A binder for subunit 6 of the mitochondrial cytochrome b-c1 complex of budding yeasts (Saccharomycetales) faces a problem of mixed chemistry. The site presents aromatic rings that are best shielded from water, alongside carboxylates and amides that need polar partners if they are covered. All structures and outcomes described here come from computational prediction, not measurement, and real binding may differ.

The target sequence is: MREECEKSESCHGYVHHFQECVERVQKEQEEEDYAHKAYKEDCVEEFFHLQHCINDCVAPKLFYKLK

The starting minibinder, of 87 residues, is: HLSEAEIRRIKRKIRRILRKAAEVAQSDDPDELAEEVRSELENVVRELLDKGEPYLAIAVLKFIAILVPHPKVIEIVQDVYDEFFGN

Structure prediction before any mutation:
Amino acid sequence: MREECEKSESCHGYVHHFQECVERVQKEQEEEDYAHKAYKEDCVEEFFHLQHCINDCVAPKLFYKLK
Amino acid sequence: HLSEAEIRRIKRKIRRILRKAAEVAQSDDPDELAEEVRSELENVVRELLDKGEPYLAIAVLKFIAILVPHPKVIEIVQDVYDEFFGN
């Protein structure tokens, strides 16, 4: 169910955004001066946007039978 | 179901964990930092489970390991997963 929502039309864009953020951060971490950077992107917002989308997708499917 | 305030607090804790995990990955002597990361991660997972959010807790564990894929950090994540979900 949650995997199905990750692949859904409504959430696949959030998956892409999160994956792109992870790739940027992983490349930034490989830089020699990474430890001294004042700002380090962490993808926390992208992560939660994705989880929120998945939860919105899952919730109607769980409560479908209650109606 | 987490309130907006609870989500902001969890985000702050996750950011702190990620920063400390990156420091573990860069440290020649990471043992004390690693125990700090483990303890804080355990606390976040415990809080999420107490709030009825087991899937979010698992997602957080995966997120940490994805973002800081250093062997010591992956070991911590696996240990915490096993502690709460593995037995």
């Amino acid at each position: 169910m949650r995997e199905e929502c990750e692949k859904s039309e409504s959430c696949h864009g959030y998956v892409h955004h999160f994956q792109e953020c992870v790739e940027r951060v992983q490349k930034e971490q490989e830089e020699e001066d990474y430890a001294h950077k004042a700002y380090k992107e962490d993808c926390v917002e992208e992560f939660f946007h994705l989880q929120h989308c998945i939860n919105d997708c899952v919730a109607p499917k769980l409560f479908y039978k209650l109606k | 179901h987490l309130s907006e305030a609870e989500i902001r607090r969890i985000k702050r804790k996750i950011r702190r964990i990620l920063r400390k995990a990156a420091e573990v990955a860069q440290s020649d002597d990471p043992d004390e930092l690693a125990e700090e990361v483990r303890s804080e991660l355990e606390n976040v997972v415990r809080e999420l489970l107490d709030k009825g959010e087991p899937y979010l807790a698992i997602a957080v564990l995966k997120f940490i390991a994805i973002l800081v894929p250093h062997p010591k950090v992956i070991e911590i994540v696996q240990d915490v997963y096993d502690e709460f979900f593995g037995n």

The binder uses its first and third helices. On the first, Ile7 and Ile14 rest against target Phe48, while Lys11 and Arg15 meet the acidic patch of target Asp42 and Glu45. On the third, Leu56, Ala59, Val60 and Phe63 gather around target Phe47, and Ile66 and Leu67 reach target Val22. Each step mutates the parent sequence, the best design up to that point.

The first step, I7V/L67V, leaves predicted binding about the same, and the parent sequence stays. Val7 still reaches target Phe48. Val67 only grazes the target, giving up leucine's packing against target Val22, Val25 and Asp42 and its backbone hydrogen bond to Gln29, which suggests that these contacts are dispensable.

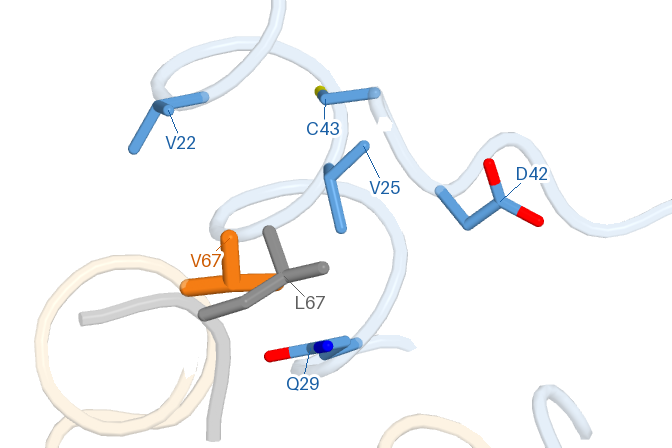
L67V near target Val22, Val25 and Gln29, with the old side chain gray, the new one orange and target residues blue. These views use one predicted model apiece and draw its polar contacts as dashes; only those that persist from model to model count as bonds in the text.

R19D/Q26M/F63T/I66Y is predicted to bind far more weakly and is discarded. No reliable bound arrangement emerges, so the new contacts are unknown. A plausible cause is the loss of Phe63, whose ring spans target Phe18, Cys43, Val44 and Phe47, a surface that small, polar threonine could hardly cover. The other mutations may share the blame.

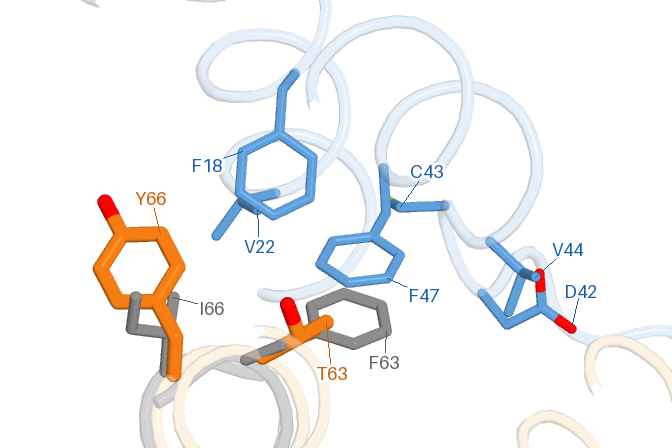
F63T and I66Y with target Phe18, Val22, Val44 and Phe47.

With E32K/L67V, predicted binding is essentially unchanged, and neither mutation is kept. Position 32, on the second helix, makes no lasting target contact with either charge. Val67 again withdraws from the surface that leucine covers, at no evident cost.

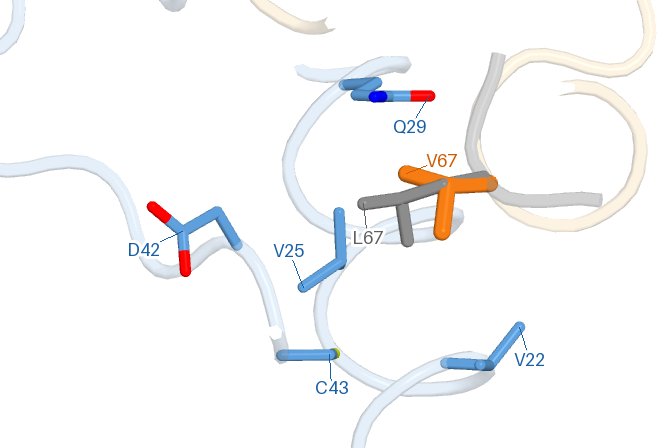
L67V beside target Val22, Val25, Gln29 and Asp42.

I7E/A22V is a better predicted binder and becomes the parent sequence. Glu7 preserves the contact with target Phe48 and adds a hydrogen bond to target His52: glutamate offers both a hydrocarbon stem and a polar tip. Farther along the first helix, binder Val22 reaches target Tyr34, which alanine does not engage. Either gain could explain the result.

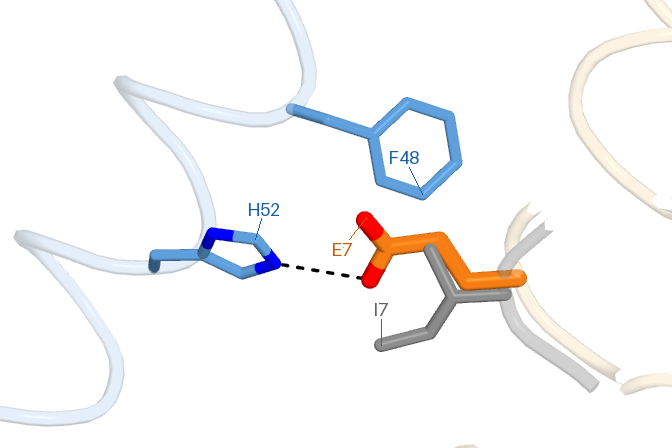
I7E with target Phe48 and His52.

Predicted binding is weaker for E7I/K11Q, which is dropped. Restoring isoleucine removes the hydrogen bond to target His52. Neutral Gln11 still lies against target Val44 and Phe48 but cannot form lysine's salt bridge to Glu45, and binder Arg15 loses its bridge to that carboxylate too. Since the packing survives, the polar losses are the likely cause.

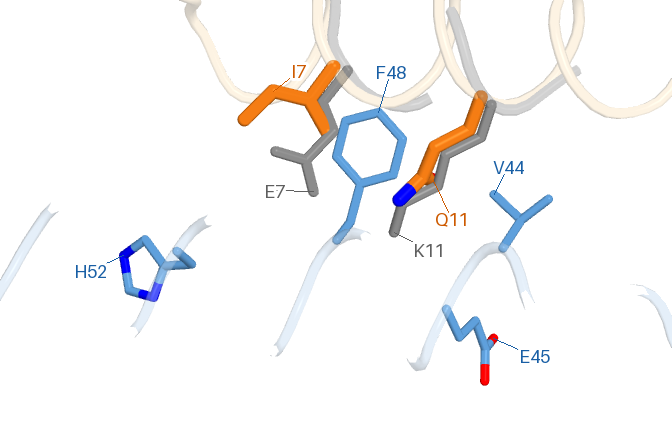
K11Q and E7I facing target Val44, Glu45, Phe48 and His52.

I14V/L56Y is a much poorer predicted binder and is rejected. The shorter Val14 loses target Phe48, while Tyr56 keeps Phe48 and Gln51 but loses Phe47. Contacts also change elsewhere, with binder Ile10 gaining target Phe48 and binder Leu67 leaving target Val22 and Asp42. Reshaping this hydrophobic cluster may shift the whole binder.

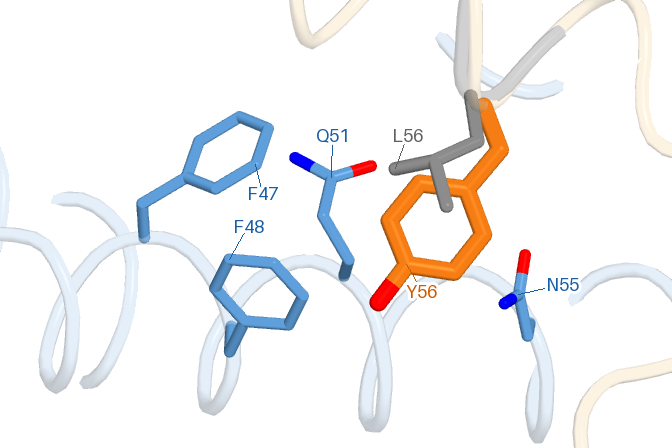
L56Y among target Phe47, Phe48, Gln51 and Asn55.

Q26R/E35A/F63L/L67V is predicted to bind about as tightly as the parent sequence, which is retained. Arg26 lies against target Tyr34 and hydrogen bonds to the backbone of Gln29, and binder Pro69 meets target Gln26. Against this, Leu63 covers only target Phe18 and Phe47, and Val67 keeps just its backbone hydrogen bond. Position 35 stays outside the interface. Gains and losses may cancel.

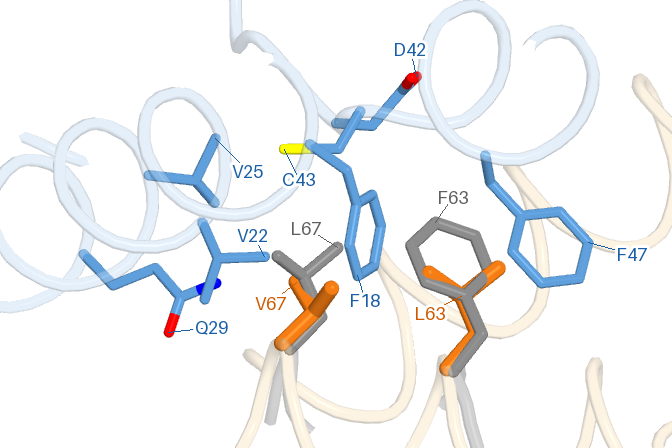
L67V and F63L with target Phe18, Val25, Gln29 and Phe47.

A59G/L67F is predicted to bind more weakly and is set aside. Glycine removes the methyl group that rests on target Phe47, and generally destabilizes helices. Phe67 contacts target Val25, Asp42 and Cys43 but loses the backbone hydrogen bond to Gln29. Earlier steps tolerate losing that bond, so the missing methyl or the ring's bulk seems the likelier cause.

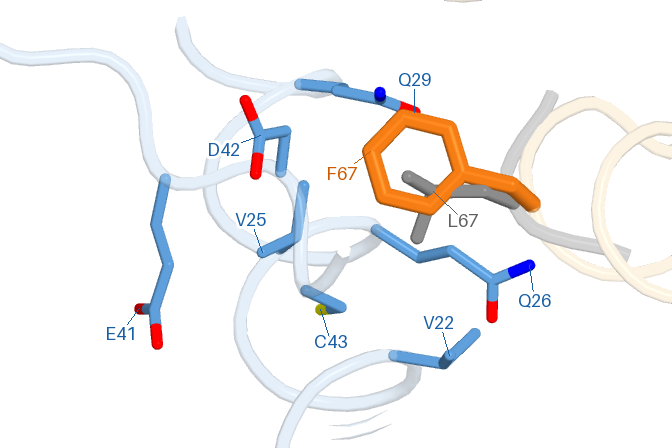
L67F near target Val25, Gln29, Asp42 and Cys43.

Q26R/K51L/I66Q/L67V is predicted to bind more tightly, and all four mutations enter the parent sequence. Arg26 again engages target Tyr34 and the Gln29 backbone. Gln66 lies against target Phe18 instead of target Val22, and the backbone hydrogen bonds from positions 66 and 67 to target Gln26 and Gln29 persist. Leu51 has no stable target contact. Because Q26R/L67V also appears in a step with no net gain, the difference may lie in adding Gln66 or keeping Phe63, though neither is isolated.

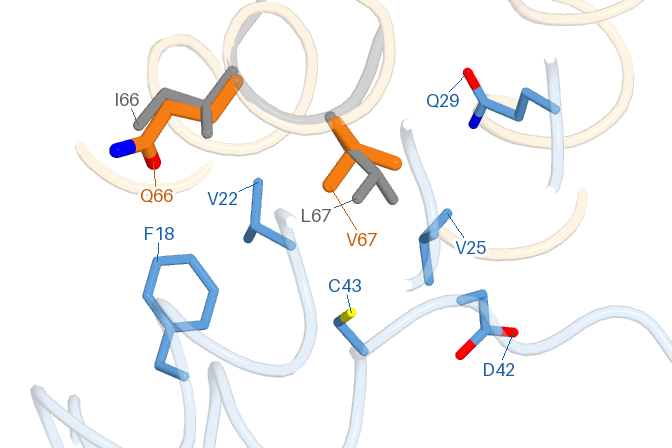
L67V and I66Q with target Phe18, Val22, Val25 and Gln29.

R15N/A59W gives a poorer predicted binder and is not kept. Asn15 offers a hydrogen bond to target Asp42 in place of arginine's salt bridges to Asp42 and Glu45. Trp59 reaches target Arg2 as well as Phe47, but binder Tyr55, Leu56 and Gln66 each lose a contact, perhaps because the large indole crowds the third helix.

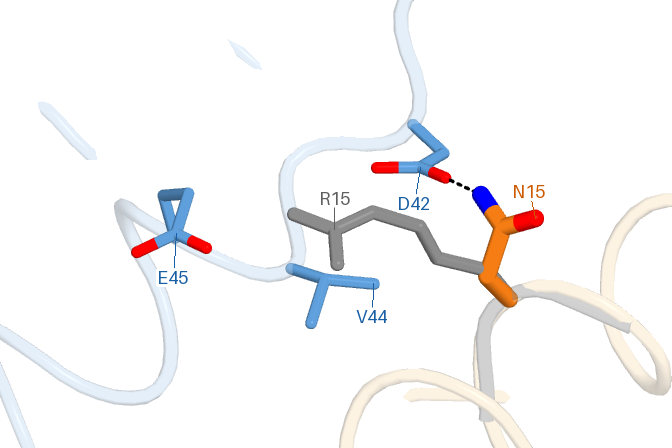
R15N opposite target Asp42, Val44 and Glu45.

For E7L/A59L/V60Y/F63M, predicted binding is far weaker, and the parent sequence stands. Leu7 cannot hydrogen bond to target His52. Leu59 still contacts target Phe47, but Tyr60 only brushes it, and Met63 loses target Cys43. Changing three neighbors of one ring probably spoils their joint fit, and new contacts with target Lys40 and Arg2 do not compensate.

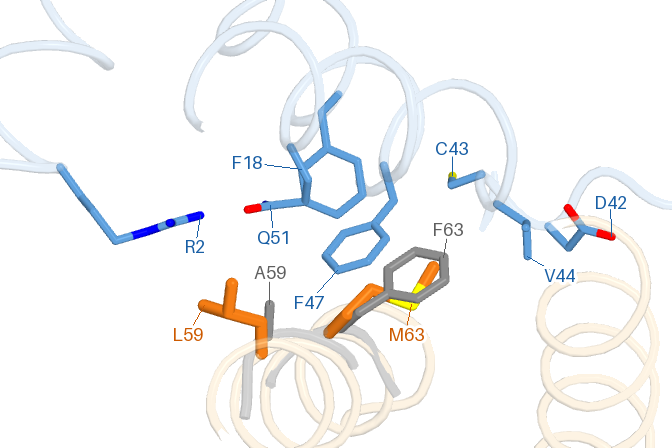
F63M and A59L with target Phe18, Cys43, Val44 and Phe47.

E7N/P69Q is predicted to bind more weakly and is discarded. Asn7, shorter than glutamate, loses the bond to target His52 and scarcely reaches Phe48, suggesting that polarity without length is insufficient here. Gln69 gives up most of proline's contact with target Gln26, and binder Gln66 leaves target Phe18.

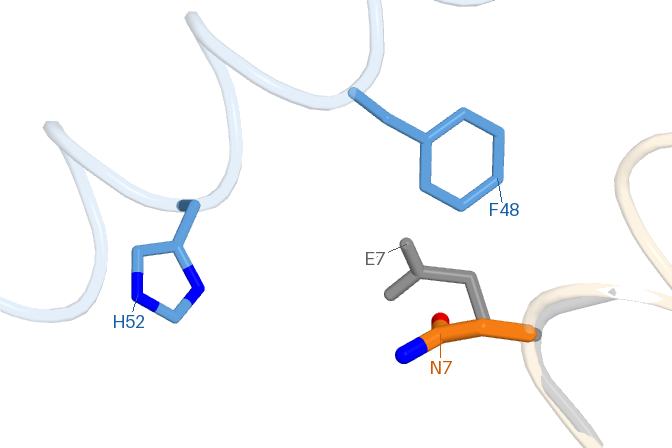
E7N beside target Phe48 and His52.

S3I/K72R shows stronger predicted binding and becomes the parent sequence. Neither position 3, in a loop, nor position 72, on the fourth helix, holds a target contact before or after mutation. The contacts do not explain this gain.

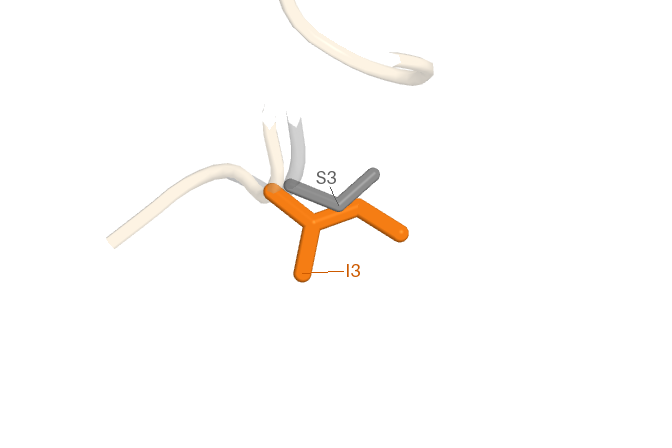
S3I, with no target residue near enough to be drawn.

I10V/L48I makes no appreciable difference to predicted binding and is not adopted. Binder position 10 only skims target Phe48 with either side chain, and binder position 48 remains outside the interface. Binder Leu56 loses its contact with target Gln51, apparently with little consequence.

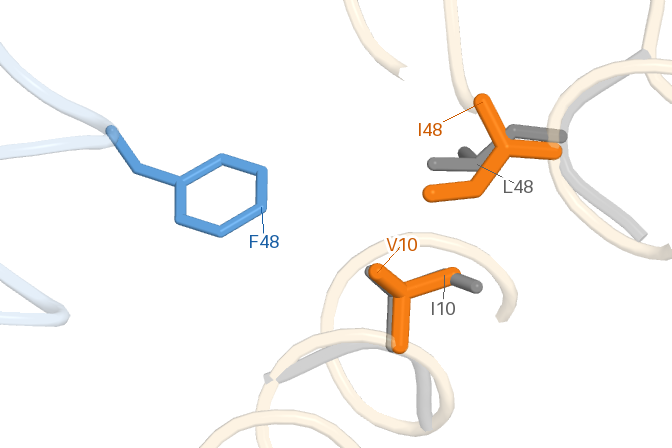
I10V and L48I, shown with target Phe48.

K11H/V67I is a poorer predicted binder, so the parent sequence remains. His11 keeps lysine's contacts with target Val44 and Phe48 but, being shorter and mostly uncharged, forms no salt bridge to Glu45. Ile67 adds packing against target Val22, Val25 and Cys43. As with Gln11, the missing bridge is the probable cost.

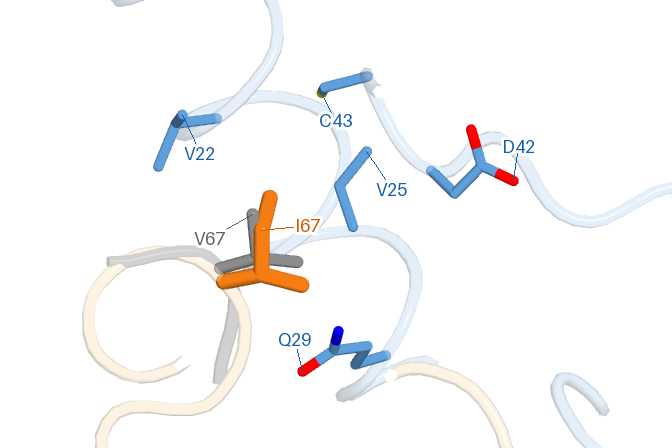
V67I near target Val22, Val25, Gln29 and Cys43.

R15V/R26E/F63Y/V67P is predicted to bind far more weakly and is rejected. The binder can no longer be placed reliably, so only the old contacts offer clues. Val15 cannot form salt bridges, Glu26 cannot donate arginine's hydrogen bond, Tyr63 brings a hydroxyl to a largely nonpolar patch, and Pro67 may distort the third helix. Their effects cannot be separated.

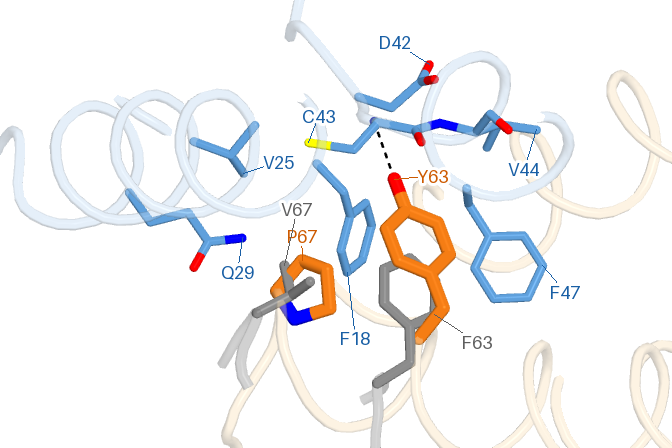
F63Y and V67P with target Phe18, Val25, Gln29 and Phe47.

The best design overall carries S3I/I7E/A22V/Q26R/K51L/I66Q/L67V/K72R. It is predicted to bind far more tightly than the starting design, with a confidently modelled interface.

Its sequence is: HLIEAEERRIKRKIRRILRKAVEVARSDDPDELAEEVRSELENVVRELLDLGEPYLAIAVLKFIAQVVPHPRVIEIVQDVYDEFFGN

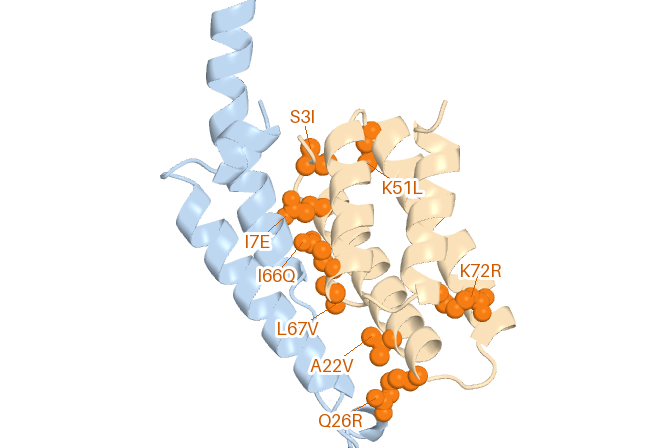
The final complex, with the target pale blue, the binder pale orange and side chains that differ from the start as orange spheres.

The predictions favor a closely fitted hydrophobic center: binder Ile14, Leu56, Ala59 and Val60 against target Phe47 and Phe48, with Phe63 extending across to target Phe18. Beside it they favor long, charged side chains, with Lys11 and Arg15 addressing target Glu45 and Asp42, and Glu7 reaching target His52. At the other end, the preferred design places binder Val22 and Arg26 on target Tyr34 and Gln29, and binder Gln66 and Pro69 against target Gln26. Valine suffices at position 67.

Because the mutations come in groups, the cautions are inferences. The predictions argue against removing the positive charge at binder positions 11 and 15, putting glycine or a bulky residue at 59, introducing tyrosine at 56, 60 or 63, and placing proline at 67. Phe63 is best kept, since among its replacements only leucine appears in a design that maintains predicted binding.